Edits to an antibody Fv against DNA polymerase III subunit delta

The target was DNA polymerase III subunit delta, possibly a single domain of it. The site was a mostly helical surface with a short loop, where arginines lay among hydrophobic side chains.

Target sequence: MLDVMTLIRNLRRPSLLARAARFGADDYRRETMLPRLLKTEKLPRPAAAVMALLDLEAAVEDQRRAQTGDYSPARHVELLIAITGEARMLSASALRAV

Starting antibody Fv: VH: QVQLQQSGPRLVRPSQTLSLTCAISGDSVSNSSAGWSWIRQSPSRGLEWLGRTFPFSSWLNEYAVSVKSRITVNPDTSRNQFTLQLNSVTPEDTALYYCARGDEDSDDDAFDYWGQGTLVTVSS VL: QSALTQPASVSGSPGQSITISCTGTSSDVGGGNDVTWYQQHPDKAPKVLLYYVNKRASGVSSRFSGSKSGNTASLTISGLQAEDQADYHCSSSDILTPVVFGGGTKLTVL

In silico complex, binder last:
Amino acid sequence: MLDVMTLIRNLRRPSLLARAARFGADDYRRETMLPRLLKTEKLPRPAAAVMALLDLEAAVEDQRRAQTGDYSPARHVELLIAITGEARMLSASALRAV
Amino acid sequence: QVQLQQSGPRLVRPSQTLSLTCAISGDSVSNSSAGWSWIRQSPSRGLEWLGRTFPFSSWLNEYAVSVKSRITVNPDTSRNQFTLQLNSVTPEDTALYYCARGDEDSDDDAFDYWGQGTLVTVSS
Amino acid sequence: QSALTQPASVSGSPGQSITISCTGTSSDVGGGNDVTWYQQHPDKAPKVLLYYVNKRASGVSSRFSGSKSGNTASLTISGLQAEDQADYHCSSSDILTPVVFGGGTKLTVL
């Protein structure tokens, strides 16, 4: 099983989306964003959140590559913000787990 | 045919603000597919990306952690340029400063056009 | 998260092939990240040679090639020429991390 962080770092996306996501992640709040993005009442742990977010992001990336009229850059960046924010929590938790 | 032309003072005293300007020709600072960066080079640190400004739904900024508390990068759409302000400089900030454009069509973070460089010395 | 490691200098004779390494970690070079190579002649700004590990920028000779294995990216220059004498820089970035540069390598053509 690939490490969740490796899955994130292997994403290939336009640099503009990556820049916007890193910018927005500074203000990321999982309590407000995850219920809306994942349509869930309970907040999953960071690793589970990332797996669910990656599934949603993959669907939006398919829309971008297919050039469909349904593609929303705002939604794409919002998903990448959440992925980045959760990844930062995973990195911090891994350091403390020692 | 994109060209980046830098201007600004070459000598700055400790604790002052370093200010540089990068004028753009052959492209627009408002190009929604580009990022506008400052990068510095010193013998001890090599090349070091400092920060960028870029247009998305609004003007956004991204800064390197090492300078985030002291740096501001701003666009100037009326003059088609962007600026660097680095506050509270020390001799450690002595370097050759470049402005650069980030490539819009790449999945990587490459810099395809660079200014000519401005050597800034921070000294009493 | 530190600067990527490059040899400080390499040298070769005209016509030879040389390789410059850029070593990072599994969280940068090794993680499937974009790797970019720049050439910098004295008193000039860097210019892109290769991006995305092995794609040559427009107008760059096929003598320049790139590869990556594990945590190390490599720039290979075949048929070394005097004009190749320059500094060479690698960089790496990914969706989580903005660009970081290597320390640079001075190539001397003997």
């Amino acid at each position: 099983m690939l490490d969740v962080m490796t899955l994130i770092r292997n994403l290939r996306r336009p640099s503009l989306l990556a820049r916007a996501a890193r910018f927005g992640a500074d203000d990321y709040r999982r309590e407000t964003m995850l219920p809306r993005l994942l349509k869930t009442e309970k907040l999953p742990r960071p690793a589970a959140a990332v797996m669910a977010l990656l599934d949603l992001e993959a669907a939006v990336e398919d829309q971008r590559r297919a050039q469909t009229g349904d593609y929303s850059p705002a939604r794409h960046v919002e998903l990448l913000i959440a992925i980045t924010g959760e990844a930062r929590m995973l990195s911090a938790s891994a350091l403390r787990a020692v | 045919q994109v060209q980046l032309q830098q201007s600004g003072p070459r000598l700055v005293r400790p604790s002052q603000t370093l200010s540089l300007t990068c004028a753009i020709s052959g492209d627009s600072v408002s190009n929604s597919s580009a990022g506008w960066s400052w990068i510095r080079q010193s013998p001890s640190r090599g090349l070091e990306w400092l920060g960028r400004t870029f247009p998305f739904s609004s003007w956004l900024n991204e800064y390197a952690v090492s300078v985030k508390s002291r740096i501001t990068v701003n666009p100037d759409t009326s003059r088609n340029q962007f600026t660097l302000q680095l506050n509270s400089v020390t001799p450690e900030d002595t370097a050759l400063y470049y402005c650069a454009r980030g490539d819009e069509d790449s999945d990587d973070d490459a810099f395809d056009y660079w200014g000519q460089g401005t050597l800034v010395t921070v000294s009493s | 998260q530190s600067a990527l490691t490059q040899p400080a200098s390499v040298s070769g004779s005209p016509g030879q092939s040389i390789t410059i390494s850029c070593t990072g970690t599994s969280s940068d070079v090794g993680g499937g990240n974009d790797v970019t190579w720049y050439q910098q002649h004295p008193d000039k700004a860097p210019k892109v040679l290769l991006y995305y590990v092995n794609k040559r920028a427009s107008g760059v000779s096929s003598r320049f090639s790139g590869s990556k294995s594990g945590n190390t990216a490599s720039l290979t220059i075949s048929g070394l020429q005097a004009e190749d004498q320059a500094d060479y820089h690698c960089s790496s970035s990914d969706i989580l991390t903005p660009v970081v540069f290597g320390g640079g390598t001075k190539l001397t053509v003997l």

Numbering is sequential along each chain, and binder residues are marked VH or VL, while unmarked residues belong to the target. All structures and effects on binding were computed, not measured. Each mutant was made from the running best and compared with it.

VH Gly102Tyr placed a large ring in CDR-H3, where the glycine had only grazed the target's Arg19. The prediction flagged it as probably far looser than the starting design. No reliable binding pose emerged, perhaps because there was no room for tyrosine, and the edit was dropped.

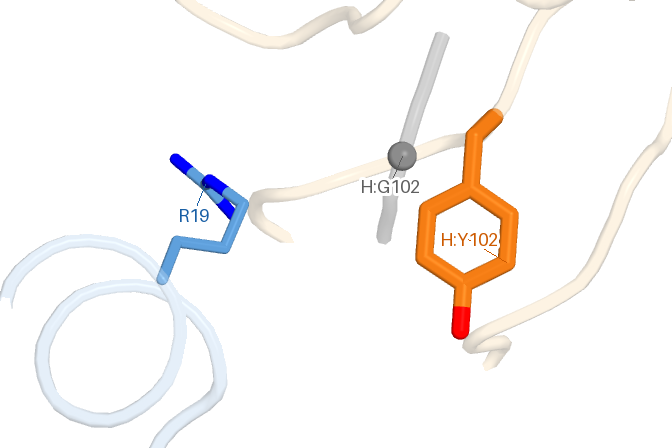
VH Gly102Tyr near target Arg19, with the old residue in gray, the new one in orange and the target in blue. In every panel, a dashed line is a polar contact in that particular model; the text goes by what most predictions agree on, which may be fewer bonds.

VL Ile95Leu changed a CDR-L3 residue that lay against Ile8, Leu11, Arg13, Ala18 and Leu80 and hydrogen-bonded to Arg22 through its backbone. The edit strengthened predicted binding and was carried forward. Leucine kept Ala18, Leu80 and the hydrogen bond but gave up the rest. The contacts did not explain the gain, though moving the branch point away from the backbone may have eased the fit.

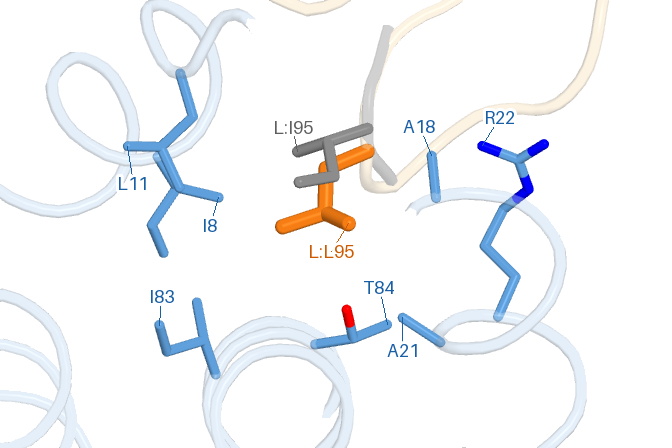
VL Ile95Leu among target Ile8, Leu11, Ala18 and Arg22.

VL Ser26Tyr altered a CDR-L1 position with no lasting target contact. Computed affinity fell sharply relative to the running best, so serine stayed. The complex could not be modelled with confidence, but the ring may have disturbed a loop that ran beside Arg9.

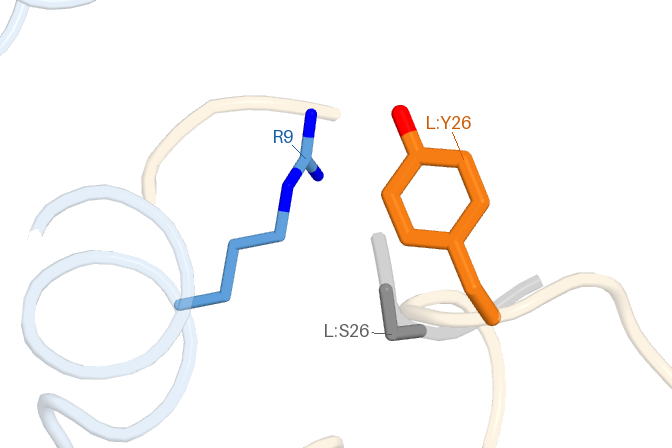
VL Ser26Tyr near target Arg9.

VH Pro55Tyr replaced a CDR-H2 proline that brushed Leu16. This mutant was flagged as probably tighter in the prediction and became the running best. Tyrosine also only brushed Leu16, but neighboring VH Phe54 now reached Ala20. The benefit was plausibly indirect, since removing a proline frees the backbone to settle differently.

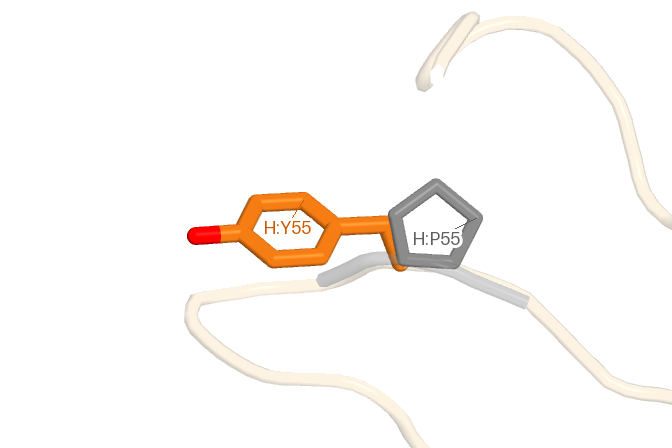
VH Pro55Tyr, with no target residue close enough to draw.

VH Phe56Trp/VL Thr97Leu changed a CDR-H2 ring resting on Leu16, Ala20 and Val77, and a CDR-L3 threonine hydrogen-bonded to Arg9. The pair left predicted binding about unchanged and was not kept. Tryptophan added Leu17 and Pro73, and VH Asp109 gained a hydrogen bond to Ser15, while leucine, lacking a hydroxyl, only skimmed Arg9 and Arg22. Gains and losses may have cancelled, but neither edit was tested alone.

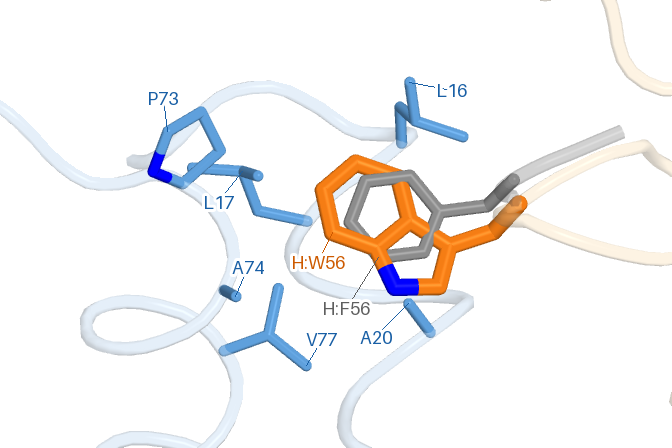
VH Phe56Trp beside target Leu16, Leu17, Ala20, Pro73 and Val77.

VH Asp109Gly removed a CDR-H3 carboxylate that formed salt bridges with Arg19 and Arg22. Against the running best, modelled affinity decreased greatly, and aspartate was retained. The mutant had no dependable pose. Losing a negative charge beside these arginines was a likely cause, although glycine could also have made the loop too flexible.

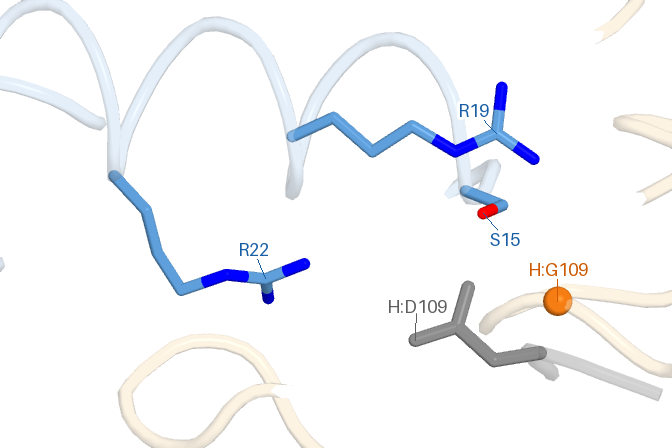
VH Asp109Gly with target Ser15, Arg19 and Arg22.

VH Phe54Asp put an acid in place of a CDR-H2 ring that leaned on Leu16, Arg19 and Ala20. It was predicted to be much looser than the running best and was set aside. No convincing complex was found. A nearby arginine does not always call for an acid: this position probably needed to cover nonpolar surface, which includes the arginine's hydrocarbon stem.

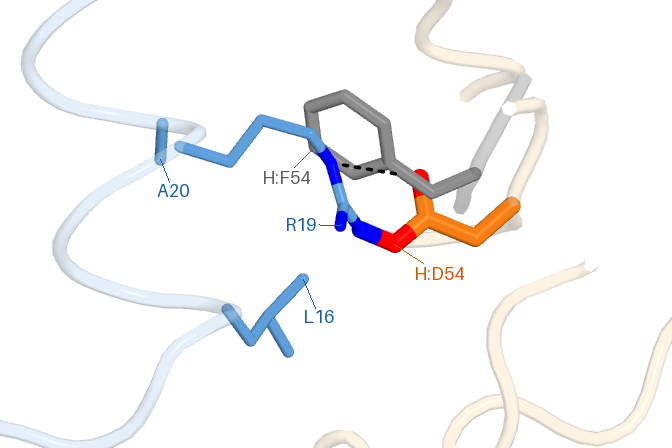
VH Phe54Asp with target Leu16, Arg19 and Ala20.

VL Pro98Gln exchanged the CDR-L3 proline that sat against Arg22. The edit severely weakened predicted binding and was discarded. The Fv could not be placed with any certainty. Proline may have both supplied a compact surface for the arginine and held the loop in shape, and a flexible glutamine would do neither well.

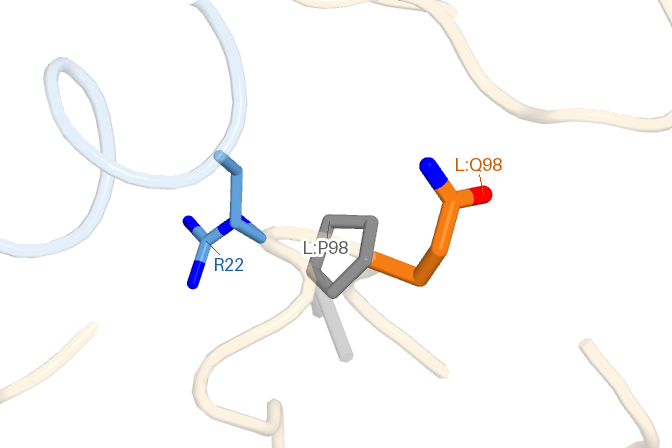
VL Pro98Gln, laid onto the earlier design's pose, near target Arg22.

VH Asn31Ser shortened a CDR-H1 residue that had no persistent contact with the target. Computed affinity increased, making this mutant the running best. Serine made no lasting contact either, but the backbone of nearby VH Ser33 gained a hydrogen bond to Arg19. The edit therefore seemed to act by adjusting its loop.

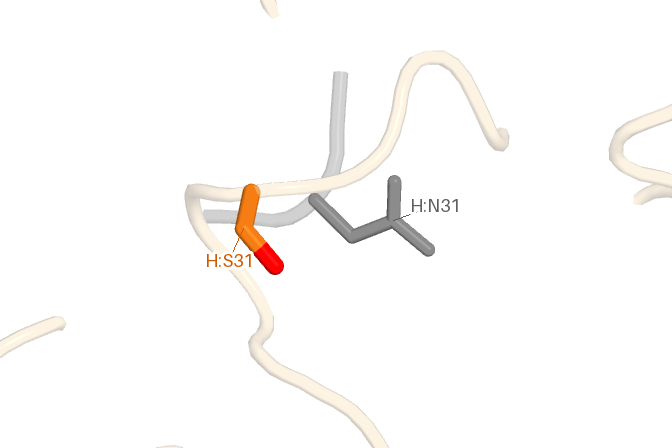
VH Asn31Ser, with no target residue within drawing range.

VL Asp94Trp replaced a CDR-L3 acid that lay along Arg9 in a salt bridge, with its backbone hydrogen-bonded to Arg22. The prediction marked it as probably far looser, and the running best stood. Tryptophan kept the backbone bond, touched Leu11, Arg12, Arg13 and Ala18, and hydrogen-bonded to the Leu11 backbone. However, the salt bridge disappeared, VL Leu95 lost Leu80 and its bond to Arg22, and VL Leu96 lost Arg9. The new packing apparently could not repay the missing charge and the disturbed neighbors.

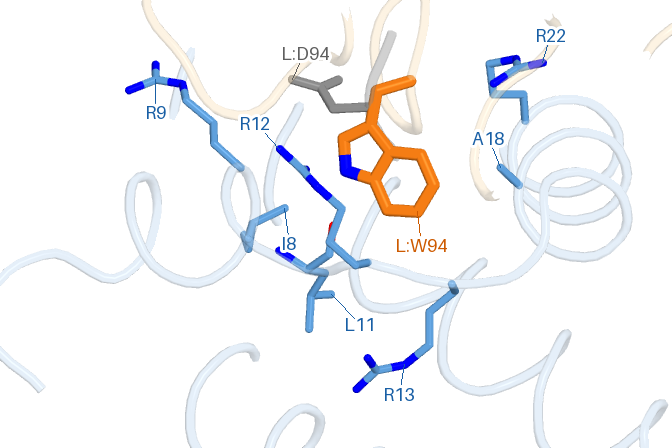
VL Asp94Trp among target Arg9, Leu11, Arg12, Arg13, Ala18 and Arg22.

VH Phe54Asn/Phe56Lys made both CDR-H2 phenylalanines polar. The first had touched Leu16, Arg19 and Ala20, and the second Leu16, Ala20, Pro73 and Val77. Together the edits greatly weakened modelled binding, and neither was kept. No trustworthy pose remained. The loss of hydrophobic cover probably mattered, as might a lysine near so many arginines, but the two effects could not be separated.

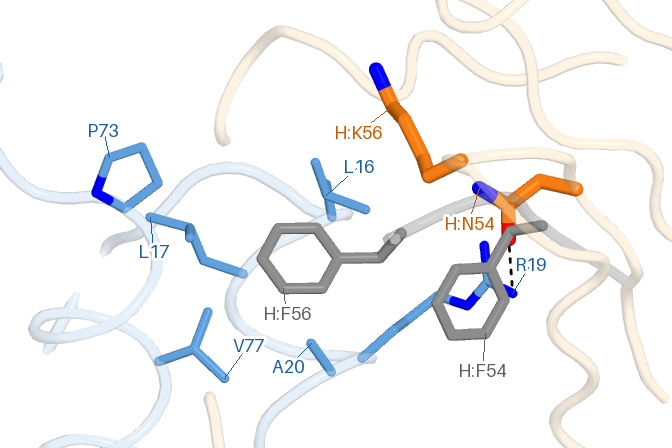
VH Phe54Asn/Phe56Lys facing target Leu16, Arg19, Ala20, Pro73 and Val77.

VH Asp109Thr/VL Thr97Ala changed the acid then paired with Arg19 and a threonine that by now only grazed Arg9 and Arg22. Expected affinity dropped steeply from the running best, and both edits were rejected. The binding pose was uncertain. The result echoed VH Asp109Gly and suggested that the carboxylate mattered, though the VL edit may have contributed.

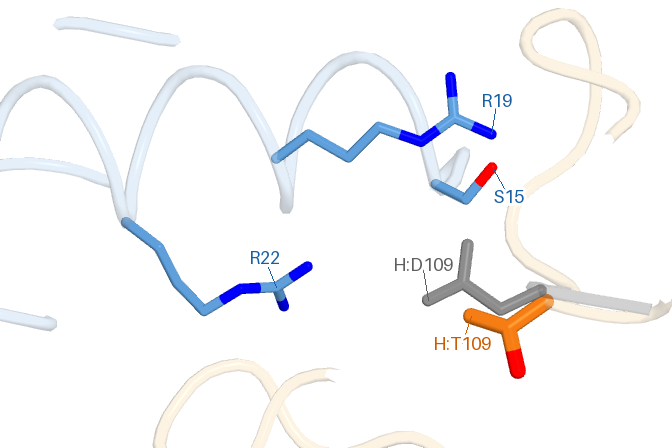
VH Asp109Thr, laid onto the earlier design's pose, with target Ser15, Arg19 and Arg22.

VH Phe56Gly removed the ring covering Leu16, Ala20, Pro73 and Val77. The mutant was flagged as probably much looser in the model, so phenylalanine stayed. It gave no reliable pose. Since tryptophan had been tolerated in one pair and lysine had been part of a large loss in another, this patch appeared to want a large hydrophobic side chain.

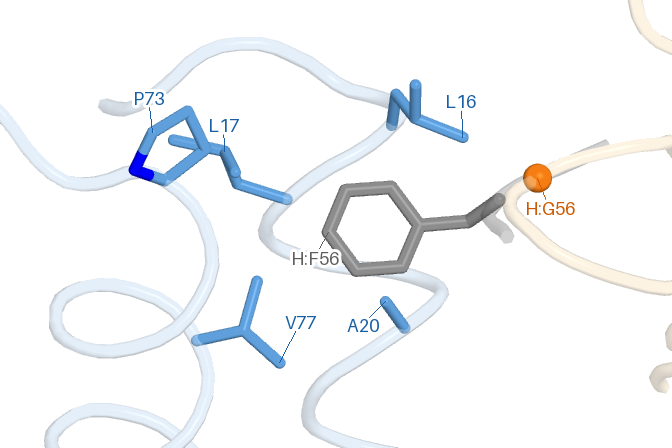
VH Phe56Gly beside target Leu16, Ala20, Pro73 and Val77.

VH Gly35Trp/Asp108Ser altered a CDR-H1 glycine at the edge of Arg19 and a CDR-H3 aspartate in faint contact with Ser15. The pair strengthened predicted binding and entered the running best. Tryptophan settled against Arg19, while serine still hardly reached Ser15. VH Glu104 formed a salt bridge with Arg19, and VH Asp107 gained packing against Pro14 and a backbone-to-backbone hydrogen bond with Ser15. In exchange, VH Ser33 and VH Asp109 lost their bonds to Arg19, and VH Phe54 lost Ala20. The rearrangement around Arg19 may have helped, but neither edit could be credited alone.

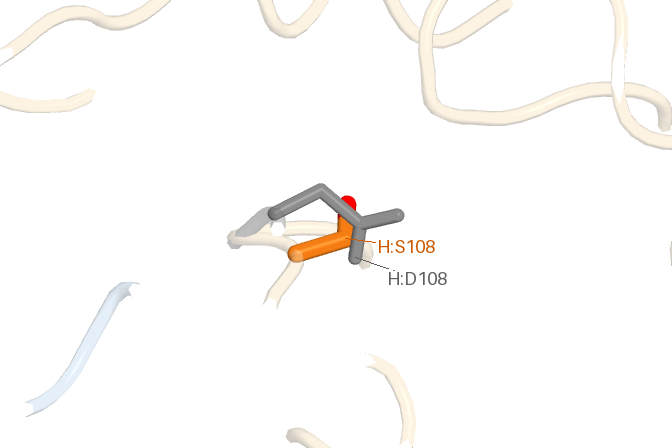
VH Asp108Ser, with no target residue near enough to show.

VH Ala110Ser added a hydroxyl at a CDR-H3 position without a stable target contact. Computed affinity was roughly maintained, and the running best kept its alanine. Serine did not engage the target either, which probably explained why so small a change made little difference.

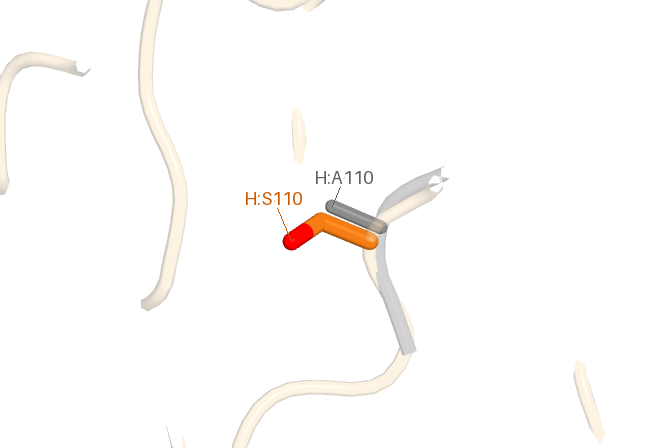
VH Ala110Ser, with no target residue close enough to appear.

VL Pro98Asp introduced an acid where proline rested against Arg22. It was flagged as probably far looser than the running best in the prediction and was not adopted. No well-defined complex resulted. Glutamine and aspartate had both fared poorly here, suggesting that proline's shape and rigidity counted for more than a possible salt bridge.

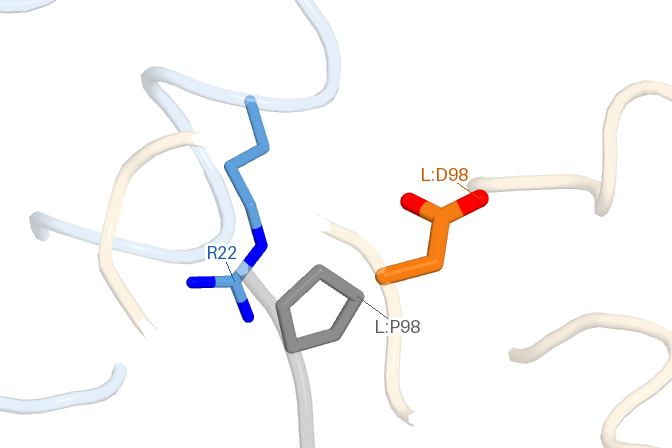
VL Pro98Asp near target Arg22.

The best design overall carried VH Asn31Ser/Gly35Trp/Pro55Tyr/Asp108Ser and VL Ile95Leu. It had a confidently modelled interface and was predicted to bind far better than the start.

Final sequence: VH: QVQLQQSGPRLVRPSQTLSLTCAISGDSVSSSSAWWSWIRQSPSRGLEWLGRTFYFSSWLNEYAVSVKSRITVNPDTSRNQFTLQLNSVTPEDTALYYCARGDEDSDSDAFDYWGQGTLVTVSS VL: QSALTQPASVSGSPGQSITISCTGTSSDVGGGNDVTWYQQHPDKAPKVLLYYVNKRASGVSSRFSGSKSGNTASLTISGLQAEDQADYHCSSSDLLTPVVFGGGTKLTVL

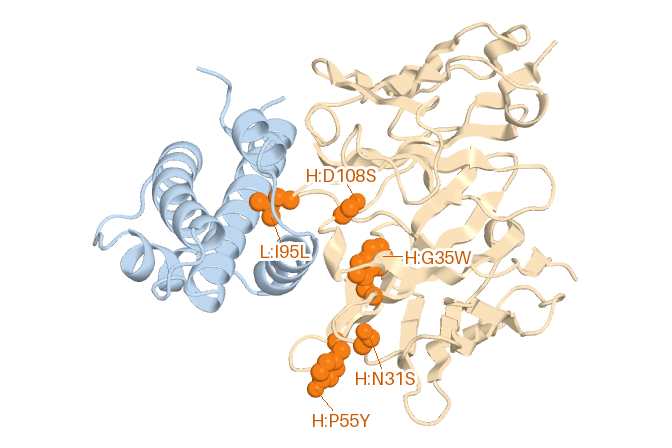
The whole final complex, with the target in pale blue, the binder in pale orange and side chains that differ from the start as orange spheres.

For this target, the predictions favored a binder that met the arginines with both charge and packing. The acids VL Asp94, VH Glu104 and VH Glu62 paired with Arg9, Arg19 and Arg22, respectively. Aspartate was also preferred at VH 109, although it ended up hydrogen-bonded to Ser15. The rings of VH Trp35 and VH Phe54 lay against Arg19, and VL Pro98 against Arg22. On the hydrophobic surfaces, the predictions favored aromatic side chains at VH 54 and VH 56 over Leu16, and leucine at VL 95 against Ala18 and Leu80, with the unedited VL Leu96 covering Ile8, Thr84 and Ala87. They also favored VH Ser31 and VH Tyr55, which seemed to help by positioning their neighbors.

The predictions argued against removing salt-bridging acids, making the CDR-H2 phenylalanines small or polar, replacing VL Pro98, and putting bulky rings at VH 102, VL 26 or VL 94. Even on this positively charged surface, they did not favor trading a well-packed ring for an acid.